# Mutations at the interface of a minibinder designed against lysozyme

The starting design is a helical minibinder of 64 residues, modelled with its third helix lying against lysozyme. All structures and outcomes described here are computed, and none is measured in an experiment.

Lysozyme target: MMAKTILDVSRWQGNINWDAVKASGKIDGVMLKTVSTNRKLSKRKDGLYIDPTFERNYAECKRLGIPVGVYYYTYAVSHTSADAELALLKTALTGKTFELPICVDVEDNKLRKLGKQALTDLTAYALATIERWGFYALLYTGLNFGKTRLYMGGAALRKYDVWVAAYRDNKPTPAWSFGMWQYTSTASVPGITGNADLSHAYKDYAAIIAKKGLDRLREGA

Starting binder: MTRFERFKERLRERFGPLLEQIDEDAFFEELRQAETGRATLHVLERFLGPFADPAEVQRIKASA

Backbone model:
């Protein structure tokens, strides 16, 4: 199978011309930013917010039949803050379907406050929560961050699929497997002004998710 | 001059007055540590907040 091309976007891509993205034929799926933390941008006391472009971009992907998943950017260094992030994420996912994974983005400098085992365990907790909701959970991290800050091959994480970031021409070869590789953050994509992120996906996530019924919140979740 | 140093200079050119209002050393150290485009943009959001125009920052980054 040829690798599929996955675009990921947030408010940083501005107002996207989705008809042009679709017409280009270059994009096989899209991952959308959802939950993040910024006390200057959020209307909430805890600083959490949902990316303001999420709802529009989700609706456009559905309108055009573009496979769509999401990621959230974790700042959490405790179970309490992880639960707050996950609770808001759950509200963003409620009533929606996704053909691609639900991803935890683990890379923020704040996370370096935690020791490697503590961050590994908290990351596994978030991924397990997403799986319990009935989705395909995915871990995004940088190649170096993963090597130095997470026990990627350890018991807590080795069962979870990985989306690794490494901006280079050849496929990275860490000691752990990954299903998706973000290879650039400076791509030019028809329909998007400025830089965009592109990835190679080595699994047919949409087919896997459809077959296993992992496209929406499970009843009772 | 490195790509990161060019990026810093362009940020100072565009956001000089705002950079005077923040812990500039912490800002640039966090930018240096950022491994990915997302991490870089997240640092920019945290320090510069609602004053940052996403398209403008993307152009600054691309030109460095």
């Amino acid at each position: 199978m040829m690798a599929k091309t996955i675009l990921d976007v947030s408010r940083w891509q501005g107002n996207i011309n989705w008809d042009a993205v679709k017409a280009s034929g270059k994009i096989d799926g899209v991952m959308l930013k959802t939950v993040s933390t910024n006390r200057k941008l959020s209307k909430r006391k805890d600083g959490l917010y949902i990316d303001p472009t999420f709802e529009r971009n989700y609706a456009e992907c559905k309108r055009l039949g573009i496979p769509v998943g999401v990621y959230y950017y974790t700042y959490a260094v405790s179970h309490t803050s992880a639960d707050a992030e996950l609770a808001l994420l759950k509200t963003a996912l409620t009533g929606k379907t996704f053909e691609l994974p639900i991803c935890v983005d683990v890379e923020d400098n704040k996370l370096r406050k935690l020791g490697k085992q503590a961050l590994t365990d908290l990351t596994a907790y978030a991924l397990a929560t997403i799986e319990r909701w009935g989705f395909y959970a995915l871990l995004y991290t940088g190649l170096n961050f993963g090597k130095t800050r997470l026990y990627m091959g350890g018991a807590a994480l080795r069962k979870y699929d990985v989306w690794v970031a490494a901006y280079r021409d050849n496929k990275p070869t860490p000691a752990w497997s990954f299903g998706m590789w973000q290879y650039t953050s400076t791509a030019s994509v028809p329909g998007i002004t400025g830089n965009a992120d592109l990835s190679h996906a080595y699994k047919d996530y949409a087919a896997i998710i459809a077959k296993k019924g992992l496209d929406r919140l499970r009843e009772g979740a | 001059m490195t790509r990161f140093e060019r990026f810093k200079e362009r940020l100072r050119e565009r956001f000089g007055p705002l950079l005077e209002q923040i812990d500039e050393d912490a800002f640039f150290e966090e930018l240096r540590q950022a491994e990915t485009g997302r991490a870089t943009l997240h640092v920019l959001e945290r320090f510069l907040g609602p004053f940052a125009d996403p398209a403008e920052v993307q152009r600054i980054k691309a030109s460095a």

On helix 3, binder R38 forms salt bridges with target D8 and D105, and binder H42 lies against target Y73 and Y75. Binder L41 and E45, with P54 of helix 4, meet target W12, and E45 also pairs with target R11. In the loop before helix 3, binder E35 and T36 hydrogen-bond to the target's L143–F145 backbone and E107, respectively.

Variant 1. G37S/L41Y looks like a better binder than the starting design in the prediction. On helix 3, serine keeps the backbone hydrogen bond to target Y167 and adds a bond to target D197, which glycine has no side chain to make. Tyrosine replaces leucine against target W12, plausibly offering the indole a broader aromatic surface. The contributions are not separated here, and both mutations pass into the incumbent, the best design so far.

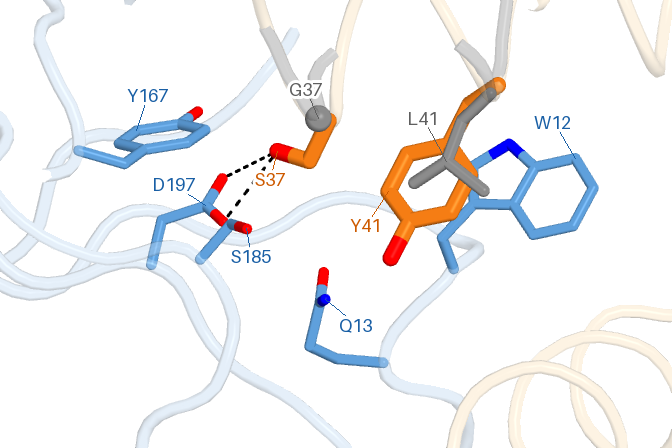
G37S/L41Y near target W12, Q13, Y167 and D197, with old side chains gray, new ones orange and target residues blue. Here and below, any dashes link polar atoms that lie close in one sampled model; only those that persist from model to model count as bonds in the text.

Variant 2. With R38I/Y41T, predicted target engagement is comparable to the incumbent's. Isoleucine gives up the salt bridges to target D8 and D105 but nestles among target Y71, Y73 and Y140, while threonine still touches target W12. Binder E45 gains a salt bridge to target K33. New contacts may offset the losses, and the incumbent stands.

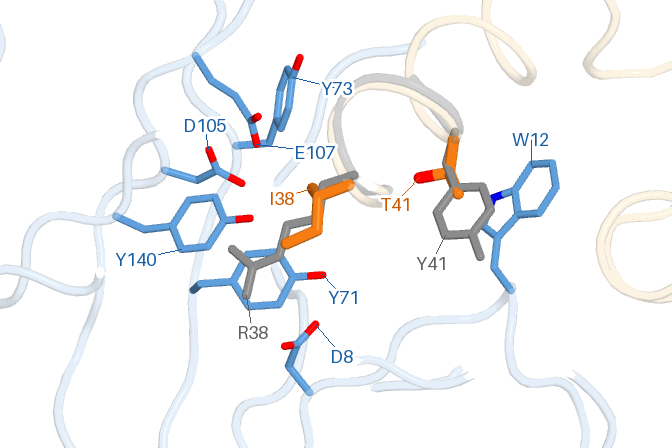
R38I/Y41T with target D8, W12, Y71, Y73, D105 and Y140.

Variant 3. Predicted binding after E45T/V57H is weaker. Binder E45 pairs with target R11, hydrogen-bonds to target W12 and Y49, and rests against target L41, whereas the short, neutral threonine only grazes target N38. On helix 4, histidine loses valine's contact with target W12. Either loss could contribute, and neither mutation is kept.

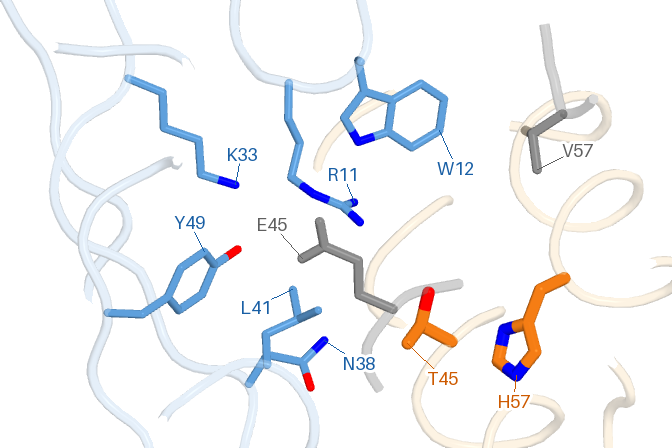
E45T/V57H with target R11, W12, N38, L41 and Y49.

Variant 4. When introduced into the incumbent, Y41P severely impairs predicted binding. The tyrosine lies against target W12, but the proline variant cannot be placed reliably on the target. Proline lacks a backbone amide hydrogen and probably distorts helix 3, which carries much of the interface.

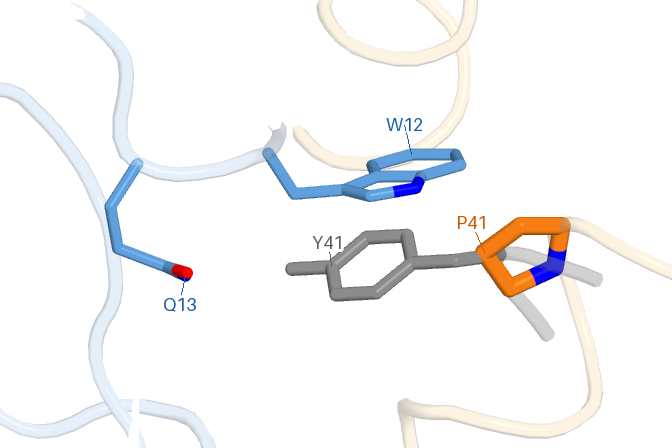
Y41P with target W12 and Q13.

Variant 5. E30D/E35A looks like neither a better nor a worse binder than the incumbent in the model. Binder position 30, on helix 2, only brushes target N109 with either acid. Alanine removes the hydrogen bonds from binder E35 to the target's L143–F145 backbone, and the contacts do not explain why this costs so little. The pair is not adopted.

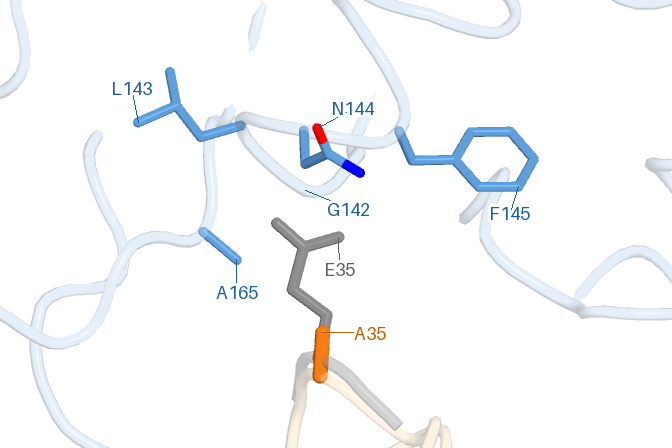
E35A with target G142, L143, N144 and F145.

Variant 6. With R38H, predicted target engagement improves. Arginine's two salt bridges give way to hydrogen bonds with target D8, Y71, D105 and D197, and the ring sits among target Y71, Y73 and Y140. A compact imidazole, both aromatic and able to hydrogen-bond, appears to suit this pocket of acids and tyrosines. H38 joins the incumbent.

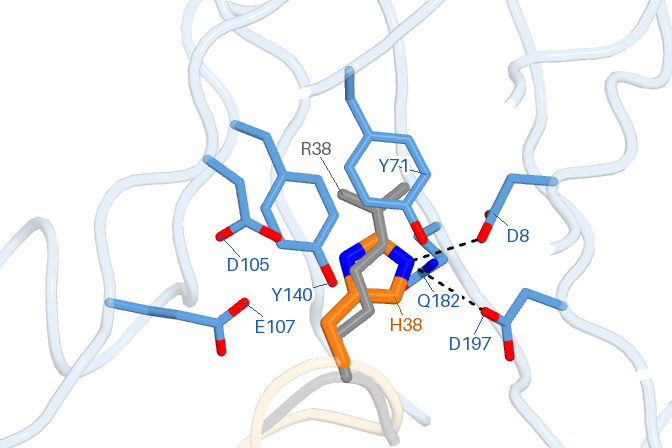
R38H with target D8, Y71, D105, Y140 and D197.

Variant 7. Computed binding after T40S/A62R is stronger. Binder position 40, on helix 3, has no stable target contact before or after. On helix 4, alanine scarcely reaches target N195, while the longer arginine hydrogen-bonds to the backbone of target T193 and lies against G194. This makes A62R the more visible explanation, although it is not tested alone. Both mutations are carried forward.

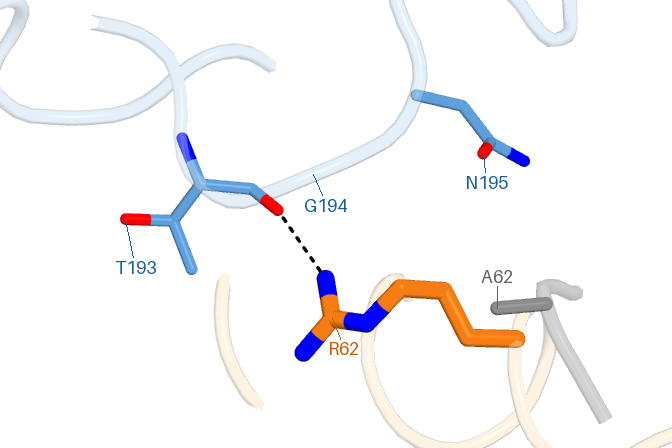
A62R with target T193, G194 and N195.

Variant 8. Introducing F47M impairs predicted binding. The backbone hydrogen bond from this helix 3 residue to target K40 fades to a marginal contact, and binder Q58 no longer rests on target G194. Because the bond involves the main chain, the phenyl ring may act indirectly by holding the helix in position. F47 stays.

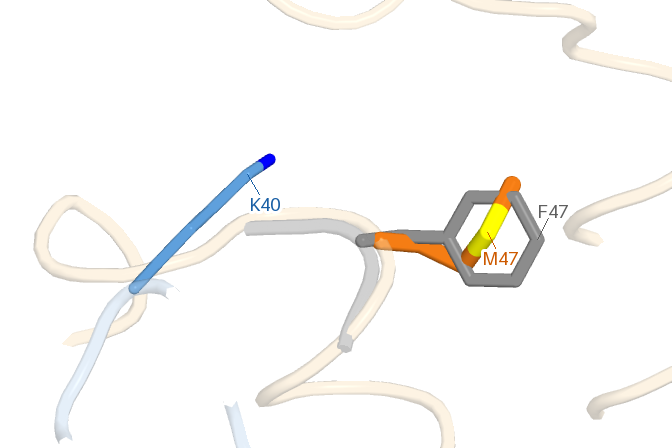
F47M with target K40.

Variant 9. H38R/Y41G is predicted to be a far worse binder than the incumbent. Arginine restores the salt bridges to target D8 and D105 at the expense of histidine's hydrogen-bond network. Glycine loses tyrosine's hydrogen bond to target Q13 and nearly all contact with target W12, and may loosen the helix. The first mutation undoes the gain of variant 6, and the second probably adds to the damage.

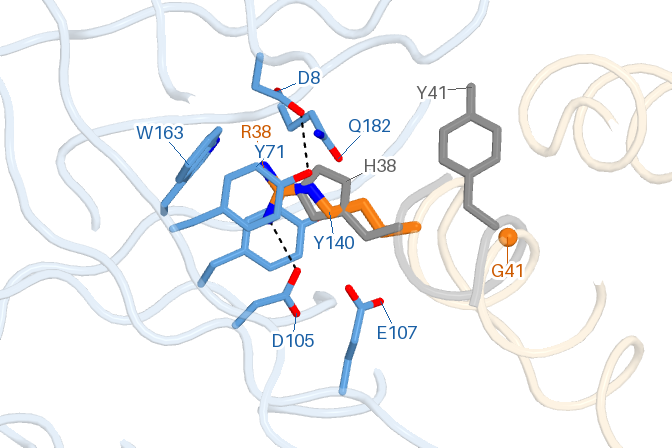
H38R/Y41G with target D8, Y71, D105, Y140 and W163.

Variant 10. D53T leaves modelled target engagement comparable to the incumbent's. In the loop before helix 4, aspartate has no lasting target contact and threonine only skims target W12. The position seems too peripheral for this exchange to matter, and D53 remains.

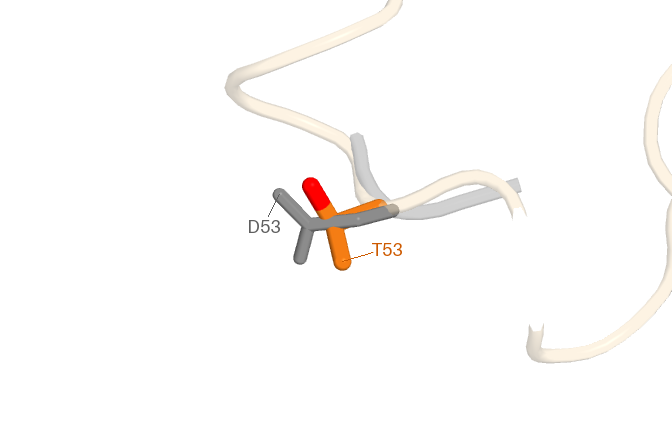
D53T, with no target residue near enough to be drawn.

Variant 11. Predicted binding after H42E/D53T is about the same. On helix 3, glutamate keeps histidine's contacts with target Y73 and Y75, and trades the hydrogen bond to target D108 for a salt bridge with target K33 and bonds to target S36 and Y75. Binder T53 again only skims target W12. Since D53T alone is neutral, the trade at binder position 42 appears even. The incumbent is unchanged.

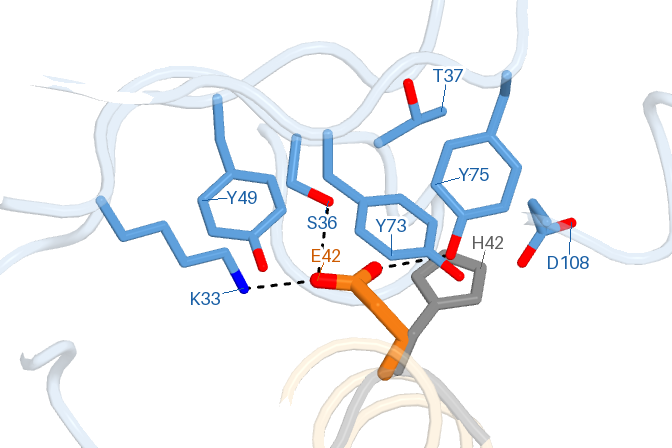
H42E with target K33, S36, Y73, Y75 and D108.

Variant 12. In this binder, E35D/E45K greatly impairs predicted binding. No dependable bound arrangement emerges, so new contacts cannot be assigned. Lysine would put a positive charge where binder E45 pairs with target R11, and the shorter aspartate might miss the target's L143–F145 backbone. Given the tolerance of alanine at binder position 35, charge reversal is the likelier cause, though it is not isolated.

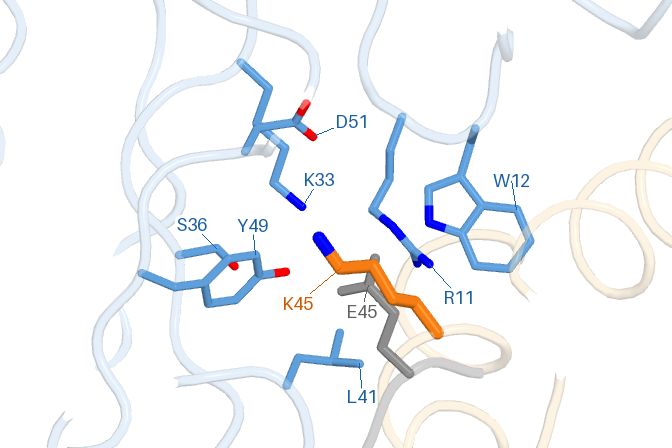
E45K, laid onto the earlier design's pose, with target R11, W12, K33 and Y49.

Variant 13. E30D/L44Y looks like a worse binder than the incumbent in the prediction. Binder position 30 remains at the fringe of target N109, and tyrosine on helix 3 meets target W12 as leucine does. The contacts do not account for the decline. E30D also occurs in the neutral variant 5, which tentatively points to the bulk of the tyrosine. Neither is kept.

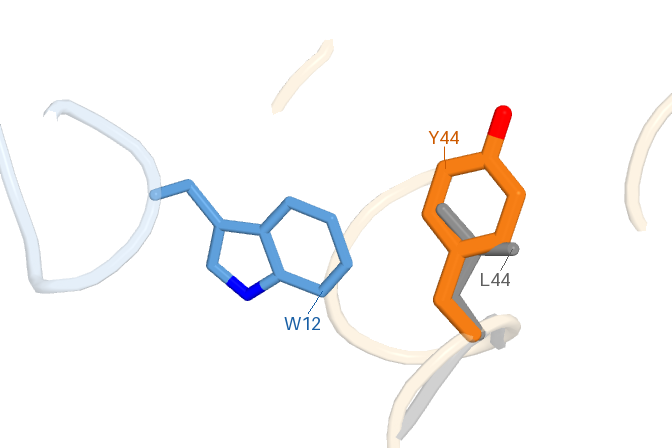
L44Y with target W12.

Variant 14. With A39Q/H42Y, expected target engagement is similar to the incumbent's. On helix 3, glutamine stays against target E107 and adds a hydrogen bond to target N109. Tyrosine preserves the contacts with target Y73 and Y75, but bonds to the backbone of target T37 instead of to D108. Binder R46 loses its backbone bond to target K40. The new contacts bring no net benefit, and the incumbent holds.

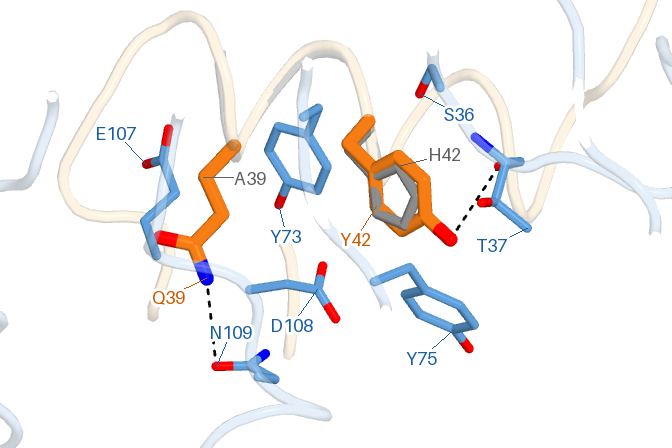
A39Q/H42Y with target T37, Y73, Y75, E107, D108 and N109.

Variant 15. Predicted binding after Y41L is much weaker. Leucine still meets target W12 but cannot make tyrosine's hydrogen bond to target Q13. Binder R46 loses its bond to target K40, and binder Q58 its contacts with the target's W12 backbone and G194. This reversion isolates the value of Y41 in the incumbent and suggests that it helps seat both helices 3 and 4.

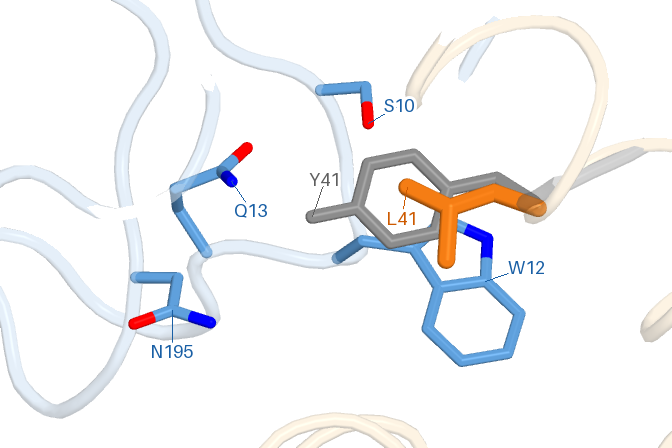
Y41L with target S10, W12, Q13 and N195.

Variant 16. Introducing F47H/L48R sharply impairs modelled binding. Neither new helix 3 residue keeps a stable target contact, and the backbone bonds from binder positions 46 and 47 to target K40 disappear. Binder L48 has no stable target contact to lose, so replacing these hydrophobic residues with polar ones may disturb the binder's own packing. Both mutations are discarded.

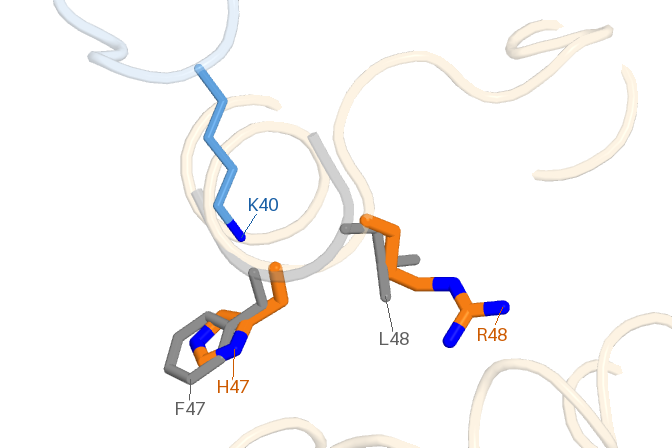
F47H/L48R with target K40.

Variant 17. Y41R/R62L is computed to be a far worse binder than the incumbent. Arginine at binder position 41 lies against target W12 and gains a salt bridge to target D197, but loses the bond to target Q13. Leucine gives up helix 4's hold on target T193 and G194. The new salt bridge evidently does not compensate, and the cost cannot be divided between the mutations.

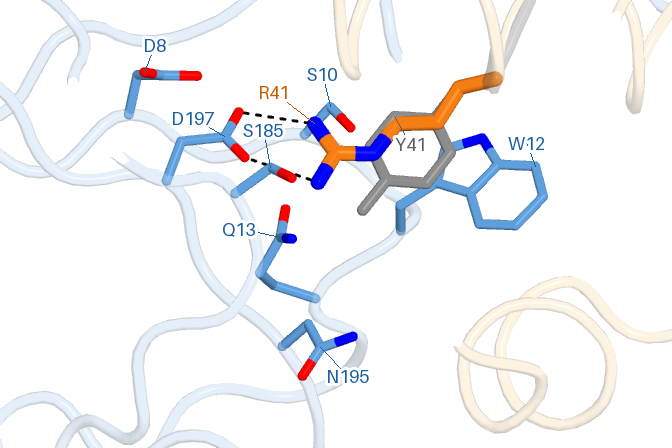
Y41R with target W12, Q13, N195 and D197.

Variant 18. K61M leaves predicted target engagement essentially unchanged. Lysine and methionine alike only graze target N195 from helix 4, so the charge seems to matter little here. Small gains elsewhere, including a salt bridge from binder E45 to target K33, do not displace the incumbent.

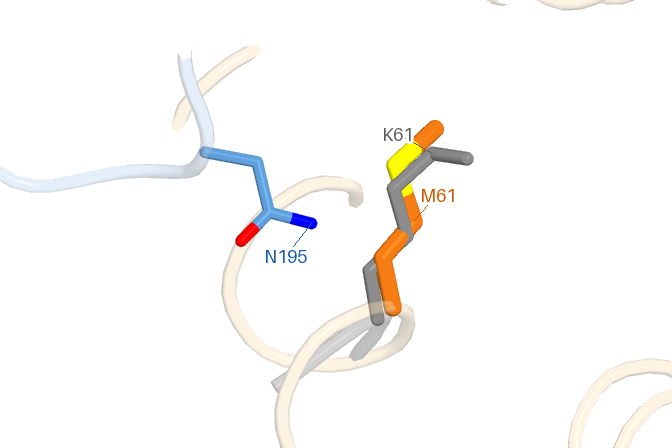
K61M with target N195.

The best design overall is variant 7, carrying G37S/R38H/T40S/L41Y/A62R. It is predicted to bind far better than the starting design, and its interface is modelled with confidence.

Final binder: MTRFERFKERLRERFGPLLEQIDEDAFFEELRQAETSHASYHVLERFLGPFADPAEVQRIKRSA

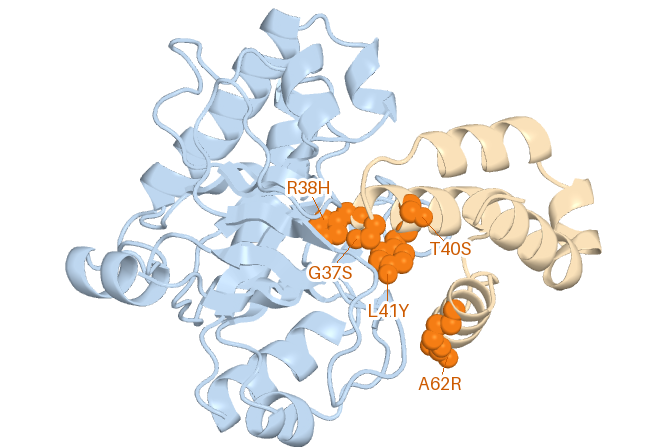
The final complex, with the target pale blue, the binder pale orange and side chains that differ from the start as orange spheres.

The predictions favor an interface carried by binder helix 3, with the clearest evidence at positions 38 and 41. At 38, histidine does better than arginine among the target's acids and tyrosines. At 41, tyrosine does much better than leucine, covering target W12 while bonding to Q13, although threonine is tolerated alongside R38I. Paired mutations give less direct support to a small hydrogen-bonding serine at binder position 37 near target D197, glutamate at 45 facing target R11, valine at 57 against target W12, and arginine at 62 reaching the backbone of target T193. Binder positions 47 and 48 fare best with their original hydrophobic phenylalanine and leucine.

Binder position 42 accepts histidine, glutamate or tyrosine, all of which lie against target Y73 and Y75, and positions 35, 39, 53 and 61 also show some latitude. The predictions disfavor proline or leucine at binder position 41 and methionine at 47. They also disfavor the combinations that put glycine or arginine at 41, enlarge 44, remove or reverse the charge at 45, or make 47 and 48 polar.